Student: The target is a STAS/SEC14 domain-containing protein from a Myxococcales bacterium: MGIPEFDESEWPILRVIFDVSLTPEEVDEYLARCAEMLARRERMALLIDARKAEIPDAKTRARFVDFFETQRPRTRRYIAGMAVVLQTAMGRGVVTAITWIESPTFPVKSFEHASEARMWLKDLLGAH

The starting design is a 63-residue minibinder: SSELRKVYRRSMAAVIDKYIKKYNENPDMSEEDEEKLGEEMMKEAEKARKNFKKLEKEEEEKQ

Predicted complex (target, then binder):
Amino acid sequence: MGIPEFDESEWPILRVIFDVSLTPEEVDEYLARCAEMLARRERMALLIDARKAEIPDAKTRARFVDFFETQRPRTRRYIAGMAVVLQTAMGRGVVTAITWIESPTFPVKSFEHASEARMWLKDLLGAH
Amino acid sequence: SSELRKVYRRSMAAVIDKYIKKYNENPDMSEEDEEKLGEEMMKEAEKARKNFKKLEKEEEEKQ
């Protein structure tokens, strides 16, 4: 498999495109790339394109939660919101439940369609 | 508290994992059944969250 693709062509919307699954090493690289994007200190909105993705395992989910918790000062300042595009109701429910574990510093919402997600993110970016 | 939050994180992770396993055990699940399974997960997750909030408040009142 490969690390998620980071597509900056719609900046300040950063589109992150997930494949079916990630190895632990690929999760490492994904999180390192996320930290690099935050270190730019540029306001952005995240479009997580997870339409092909299986629901991550418990260990991977915990790593995602821990990462965002450790990065709260930067996420608070630089992430306007995160839209997660998922094909299944189960996947969208998992996203919601994850946000209940550690409340993120930015709005998180899941969508079935990327067009809805983009509209929502543009609204968040425009509100500043 | 740190310990109360760790217990909560583990409880919520267990709820999520339980329902993901049920989902994976039936890969041809209909859209309606998937939606119902997701609703069940959210009800159980909400219960765990409410219990954590209750315990957190009780801890604050004792300090």
């Amino acid at each position: 498999m490969g690390i998620p693709e980071f597509d900056e062509s719609e900046w300040p919307i950063l589109r992150v495109i997930f494949d079916v699954s990630l190895t632990p090493e690929e999760v490492d690289e994904y999180l390192a790339r996320c930290a690099e994007m935050l270190a730019r200190r540029e306001r952005m909105a995240l479009l997580i394109d997870a339409r092909k993705a299986e629901i991550p395992d418990a260990k991977t989910r915990a790593r995602f939660v821990d990462f965002f918790e450790t990065q709260r000062p930067r996420t608070r300042r630089y992430i306007a919101g995160m839209a997660v595009v998922l094909q299944t109701a189960m996947g969208r429910g998992v996203v919601t439940a994850i946000t209940w574990i550690e409340s993120p510093t930015f709005p998180v919402k899941s969508f079935e369609h990327a067009s809805e997600a983009r509209m929502w993110l543009k609204d968040l970016l425009g509100a500043h | 508290s740190s310990e109360l939050r760790k217990v909560y994180r583990r409880s919520m992770a267990a709820v999520i994992d339980k329902y993901i396993k049920k989902y994976n055990e039936n890969p041809d699940m209909s859209e309606e059944d998937e939606e119902k399974l997701g609703e069940e997960m959210m009800k159980e997750a909400e219960k765990a969250r409410k219990n954590f909030k209750k315990l957190e408040k009780e801890e604050e009142e004792k300090q």

Where do they meet?

Tutor: Two binder helices cover a largely hydrophobic patch running from target M90 through V94 and A97 to W100 and I101. Binder R9 forms a salt bridge with target D66, and binder E34 hydrogen-bonds to the target backbone at A89 and M90. All structures and binding effects here are computed predictions, not laboratory measurements. Each candidate is compared with the parent sequence, the best design so far.

Student: What happens with binder mutations D17T and E34Q?

Tutor: The predicted effect is strongly negative. T17 gains a hydrogen bond to target R61, but Q34 loses the bonds to the target backbone and only grazes T88, A89 and M90. That backbone may prefer a charged acceptor, though the pair leaves the cause uncertain.

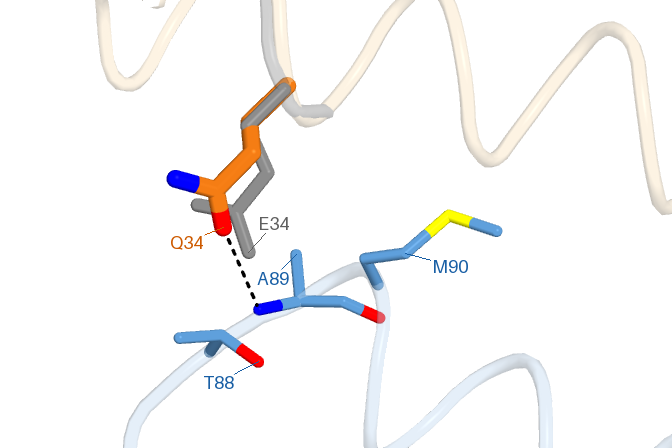
E34Q near target T88, A89 and M90, with the old side chain gray, the new one orange and target residues blue. Each close-up shows one of several predicted models, with close polar atoms joined by dashes; the text follows the consensus of the predictions, so the two can differ.

Student: And R49F, on the second helix?

Tutor: It has a large negative predicted effect. R49 rests against target W100, whereas F49 hardly reaches it. A long, positively charged side chain may suit this tryptophan better than a rigid ring.

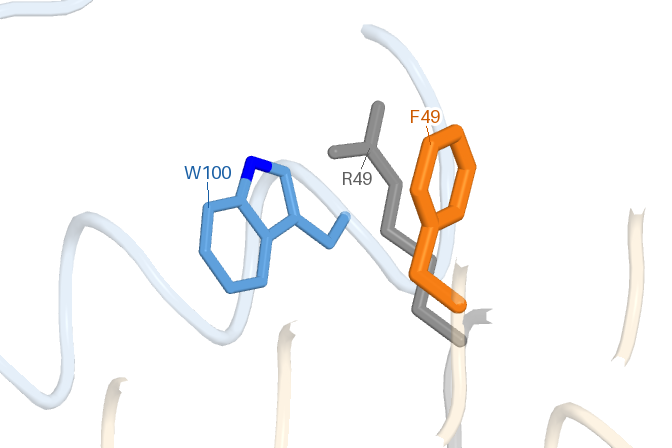
R49F beside target W100.

Student: What about Y23I with E34Q?

Tutor: The prediction is strongly negative. I23 keeps the tyrosine's contact with target M90 but loses target I55, and Q34 has no stable partner. Binder Y19 picks up M90, while Y8, M12 and I20 lose interactions. Neither mutation can be blamed alone.

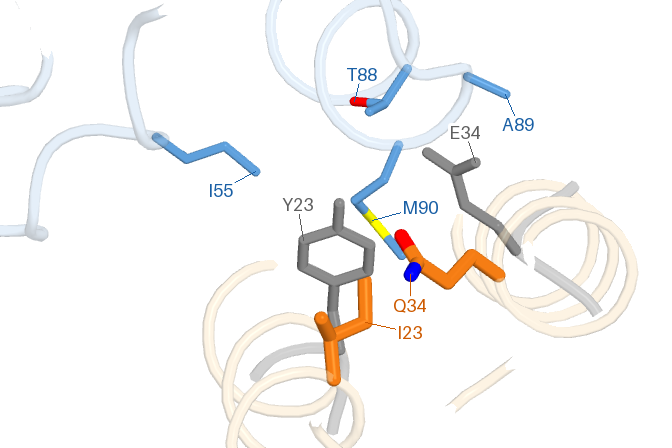
Y23I and E34Q with target I55, T88, A89 and M90.

Student: Y8F removes a hydroxyl from the first helix. What follows?

Tutor: The predicted effect is neutral, so the parent sequence stays. F8 loses the hydrogen bond to target W100's backbone and only brushes W100 and I101. Binder M12 also leaves W100, while Y19 gains target M90. That hydrogen bond appears dispensable here.

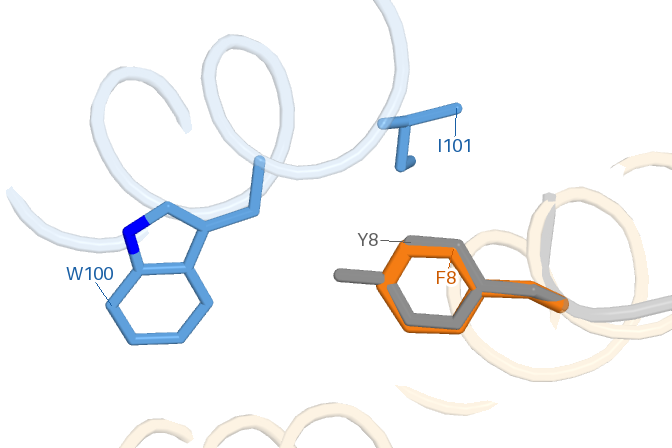
Y8F near target W100 and I101, with the old binder laid onto the new pose.

Student: How does the candidate with E35Q and E46M fare?

Tutor: It comes out neutral in the prediction. Position 35 still skims target A89, and M46 lies against target W100 as the glutamate does. Neither negative charge seems necessary.

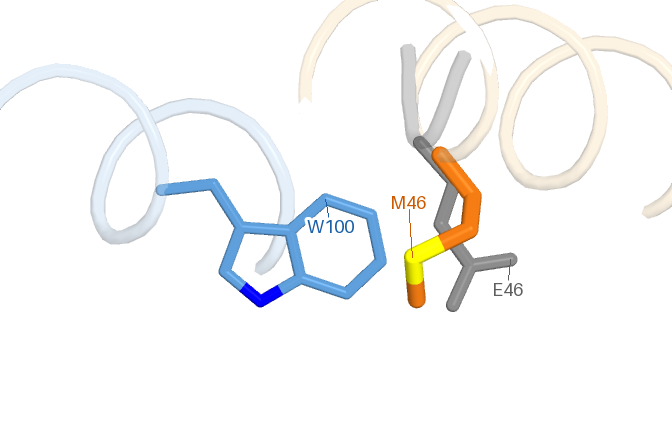
E46M beside target W100.

Student: And E46L alone?

Tutor: Again the predicted effect is neutral. Leucine maintains the contact with target W100; elsewhere, binder M12 loses W100 and Y19 gains target M90. A more hydrophobic side chain here brings no evident benefit.

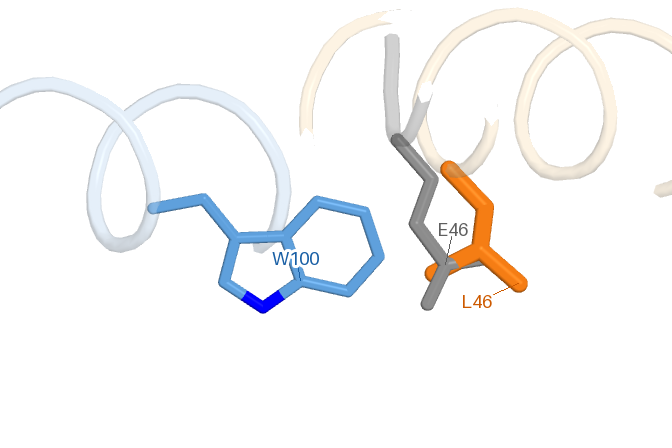
E46L beside target W100.

Student: What do I16F and E46I do together?

Tutor: Their predicted effect is neutral. F16 retains target R61, V94 and A97 and adds I98, while I46 stays against W100. Binder Y19 gains target M90, but Y8, M12 and I20 lose interactions, and binder E31 approaches the like-charged target E112. Gains and losses may cancel.

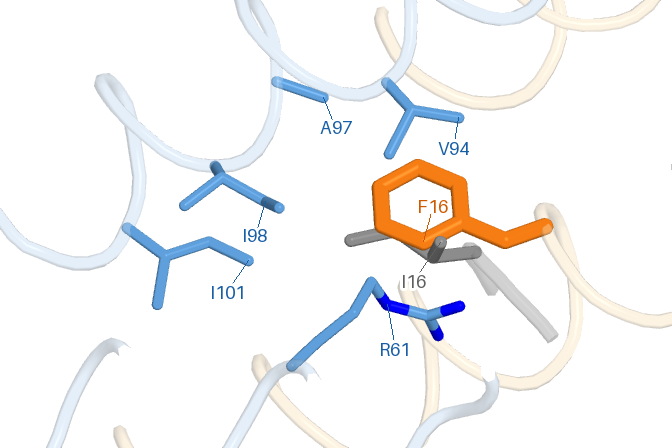
I16F among target R61, V94, A97, I98 and I101.

Student: What about M12E with D17Y?

Tutor: The predicted effect is strongly negative, and the binder cannot be placed reliably. In the parent sequence, M12 sits against target W100 and I101, while D17 grazes target A58 and R61. Burying a charge at 12 could be costly, but the tyrosine may also contribute.

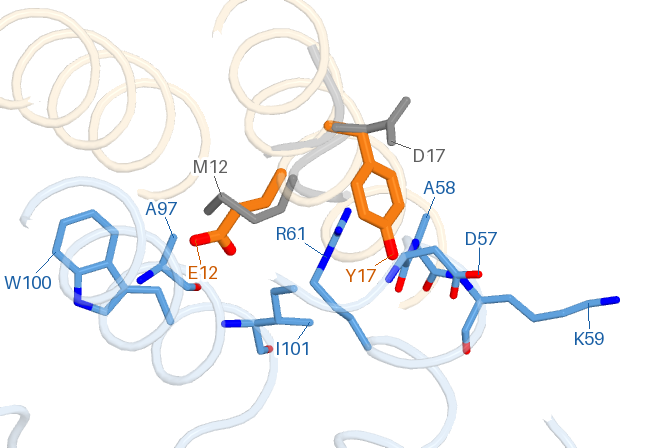
M12E and D17Y laid onto the earlier pose, near target A58, R61, W100 and I101.

Student: R9D reverses a charge. What is the result?

Tutor: A negative predicted effect. D9 still touches target I101, but loses the salt bridge to D66 and sits near target E102, plausibly exchanging attraction for repulsion. Binder Y8 also loses I101.

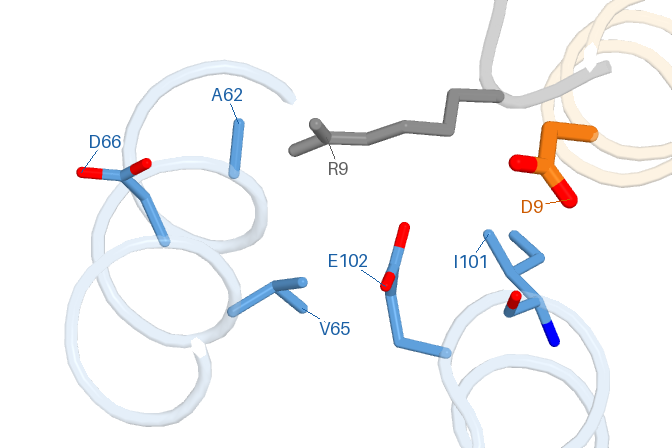
R9D near target D66, I101 and E102.

Student: And I16Y with Y19W?

Tutor: This pair is strongly negative in the prediction, with no dependable binding arrangement. In the parent sequence, I16 meets target R61, V94 and A97, and Y19 lightly touches M90. Since phenylalanine is tolerated at 16 in another candidate, the added hydroxyl or the bulky tryptophan may be responsible, but no contacts settle it.

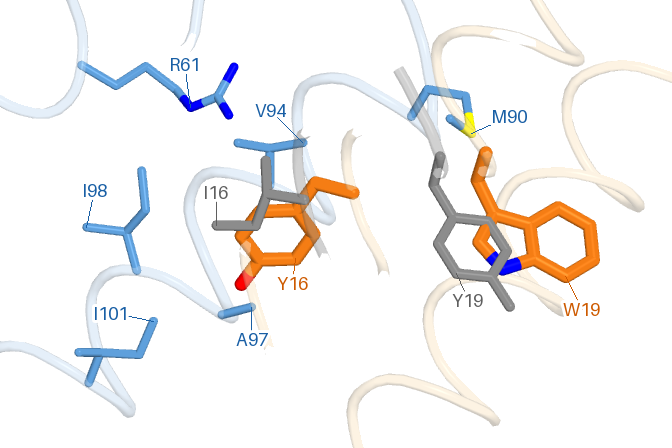
I16Y and Y19W with target R61, M90, V94 and A97.

Student: What does E34D do?

Tutor: Its predicted effect is positive, and this candidate becomes the parent sequence. D34 keeps the hydrogen bonds to the target backbone at A89 and M90 and still rests on T88 and A89. It stops packing against M90, which binder Y19 now meets. The shorter acid may hold the same backbone site with less flexibility to give up.

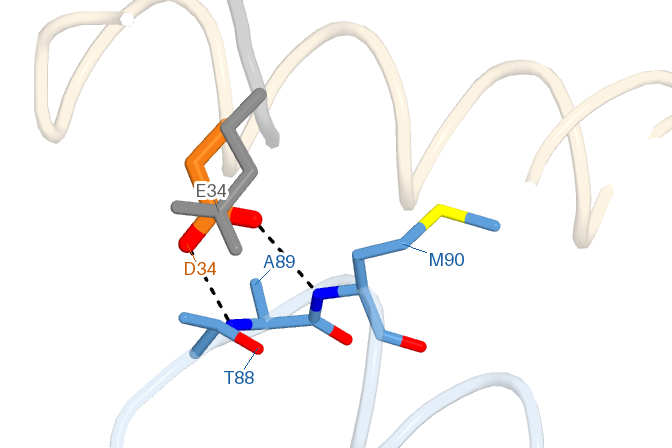
E34D beside target T88, A89 and M90.

Student: With D34 in place, what about R5K?

Tutor: The predicted effect is neutral, so R5 stays. Lysine preserves the hydrogen bond to target I101's backbone and adds a salt bridge with E102. The contacts do not explain why that brings no gain.

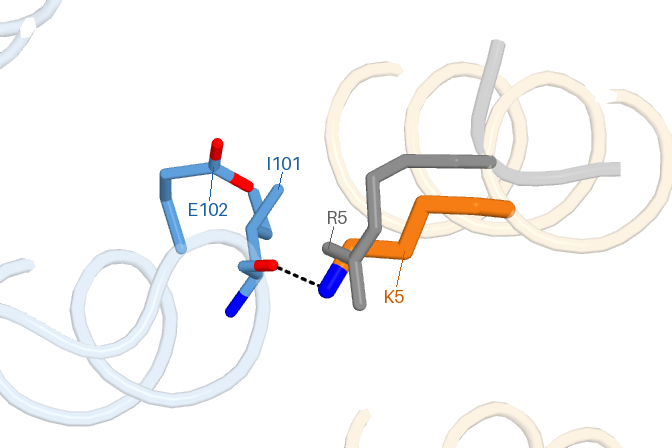
R5K near target I101 and E102.

Student: And I16T?

Tutor: That is negative in the prediction. I16 nestles against target V94 and A97, whereas T16 only skims target R61 and A97, and binder M12 loses W100. Threonine is probably too small and polar for this hydrophobic surface.

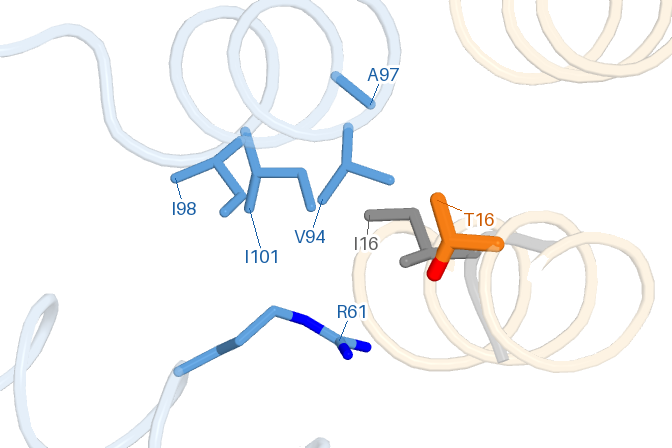
I16T among target R61, V94, A97, I98 and I101.

Student: How does R49H compare with the parent sequence?

Tutor: The predicted effect is negative. Histidine still contacts target W100, but binder Y8 loses its hydrogen bond there and M12 its packing. Arginine may support the arrangement around W100 better than either ring tried.

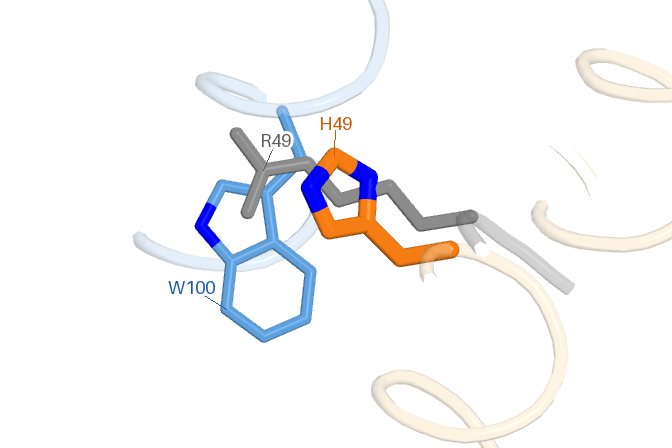
R49H beside target W100.

Student: What if R49F comes with E46N?

Tutor: Together they have a negative predicted effect. N46 remains against target W100, while F49 again makes only a glancing contact. Given its result alone, R49F is the likelier cause.

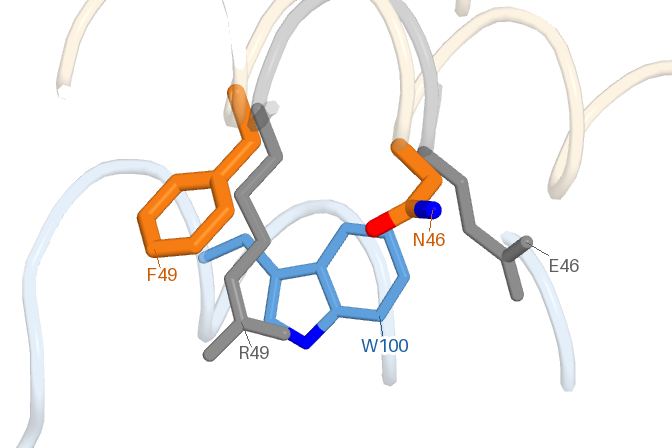
E46N and R49F around target W100.

Student: What about M42H?

Tutor: The prediction is negative. M42 spans target G93, T96 and W100, but H42 keeps only W100. A flexible, nonpolar chain seems to follow this helix surface better than a polar ring.

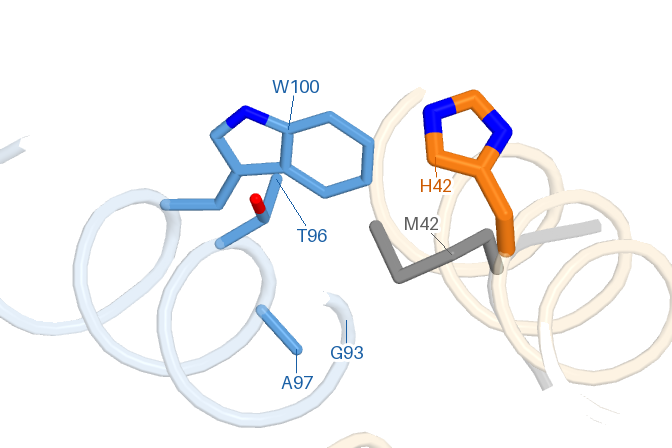
M42H near target G93, T96, A97 and W100.

Student: And A13D with I16M?

Tutor: The predicted effect is positive, and both join D34 in the parent sequence. A13 has no lasting contact, whereas D13 forms a salt bridge and a backbone hydrogen bond with target R61. M16 keeps target V94 and A97 and adds R61 and I98. Binder R5 also gains a salt bridge with target E102, and R9 a hydrogen bond to target A62's backbone. Charge pairing and fuller packing may both help; their contributions are not separated.

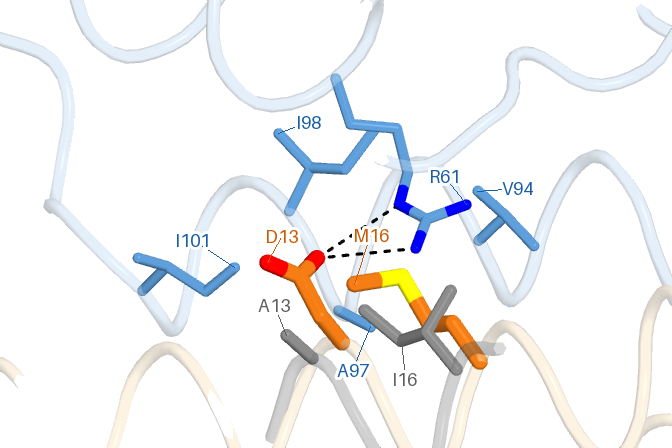
A13D and I16M with target R61, V94, A97 and I98.

Student: What does I20V do to that parent sequence?

Tutor: Its predicted effect is neutral, and I20 stays. The shorter valine keeps target I55 but loses V94, suggesting that this contact is expendable here.

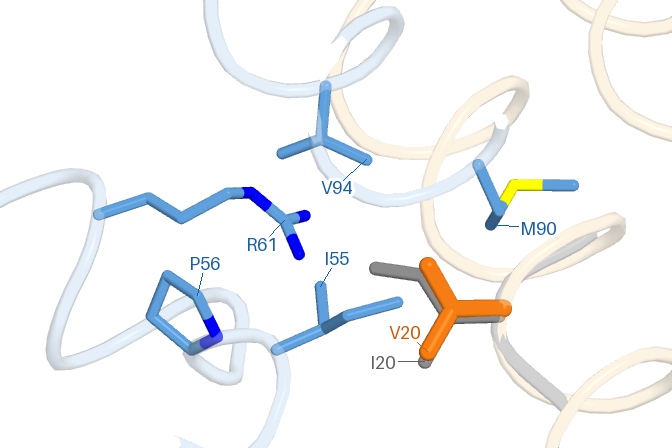
I20V near target I55, M90 and V94.

Student: And E46Q?

Tutor: Neutral in the prediction, so E46 remains. Glutamine lies against target W100 just as glutamate does, and binder R9 loses its hydrogen bond to target A62 at no apparent cost.

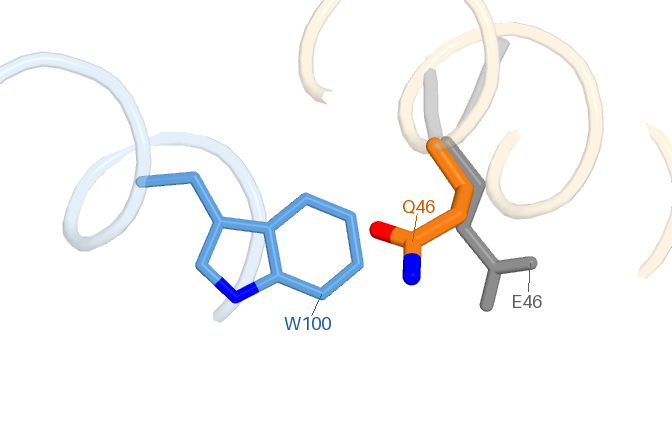
E46Q beside target W100.

Student: Which design is best overall?

Tutor: The one carrying A13D, I16M and E34D. Their combined predicted effect against the start is strongly positive, and the interface is modelled with confidence. Its sequence is: SSELRKVYRRSMDAVMDKYIKKYNENPDMSEEDDEKLGEEMMKEAEKARKNFKKLEKEEEEKQ

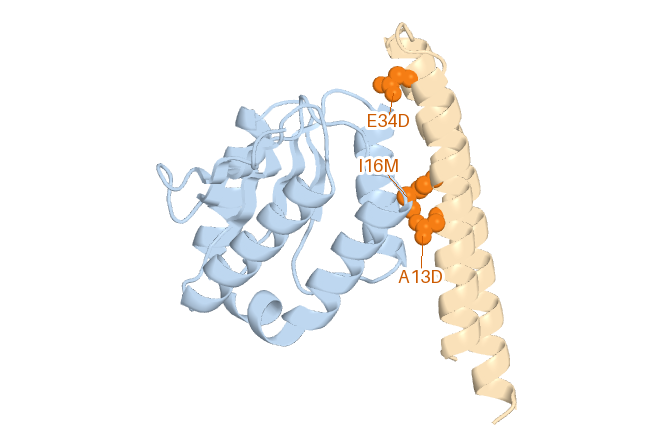
The final complex, with the target pale blue, the binder pale orange and the A13D, I16M and E34D side chains as orange spheres.

Student: So what does this target want from a binder?

Tutor: The predictions favor a hydrophobic center bordered by matched polar groups. Binder M12, M16, M41 and M42 cover the target from M90 to I101, with flexible, nonpolar side chains favored at 16 and 42; M41 is untested. Around them, the predictions favor aspartate at 34 for the target backbone at A89 and M90, arginine at 9 for target D66, and arginine at 49 against target W100. Aspartate at 13, facing target R61, is favored in combination with M16. Position 46 accepts varied side chains, and R5K, Y8F and I20V are tolerated.

The predictions argue against an acid at 9, threonine at 16, histidine at 42, and phenylalanine or histidine at 49. They also disfavor E34Q with D17T or Y23I, M12E with D17Y, and I16Y with Y19W, though those warnings apply to pairs rather than isolated mutations.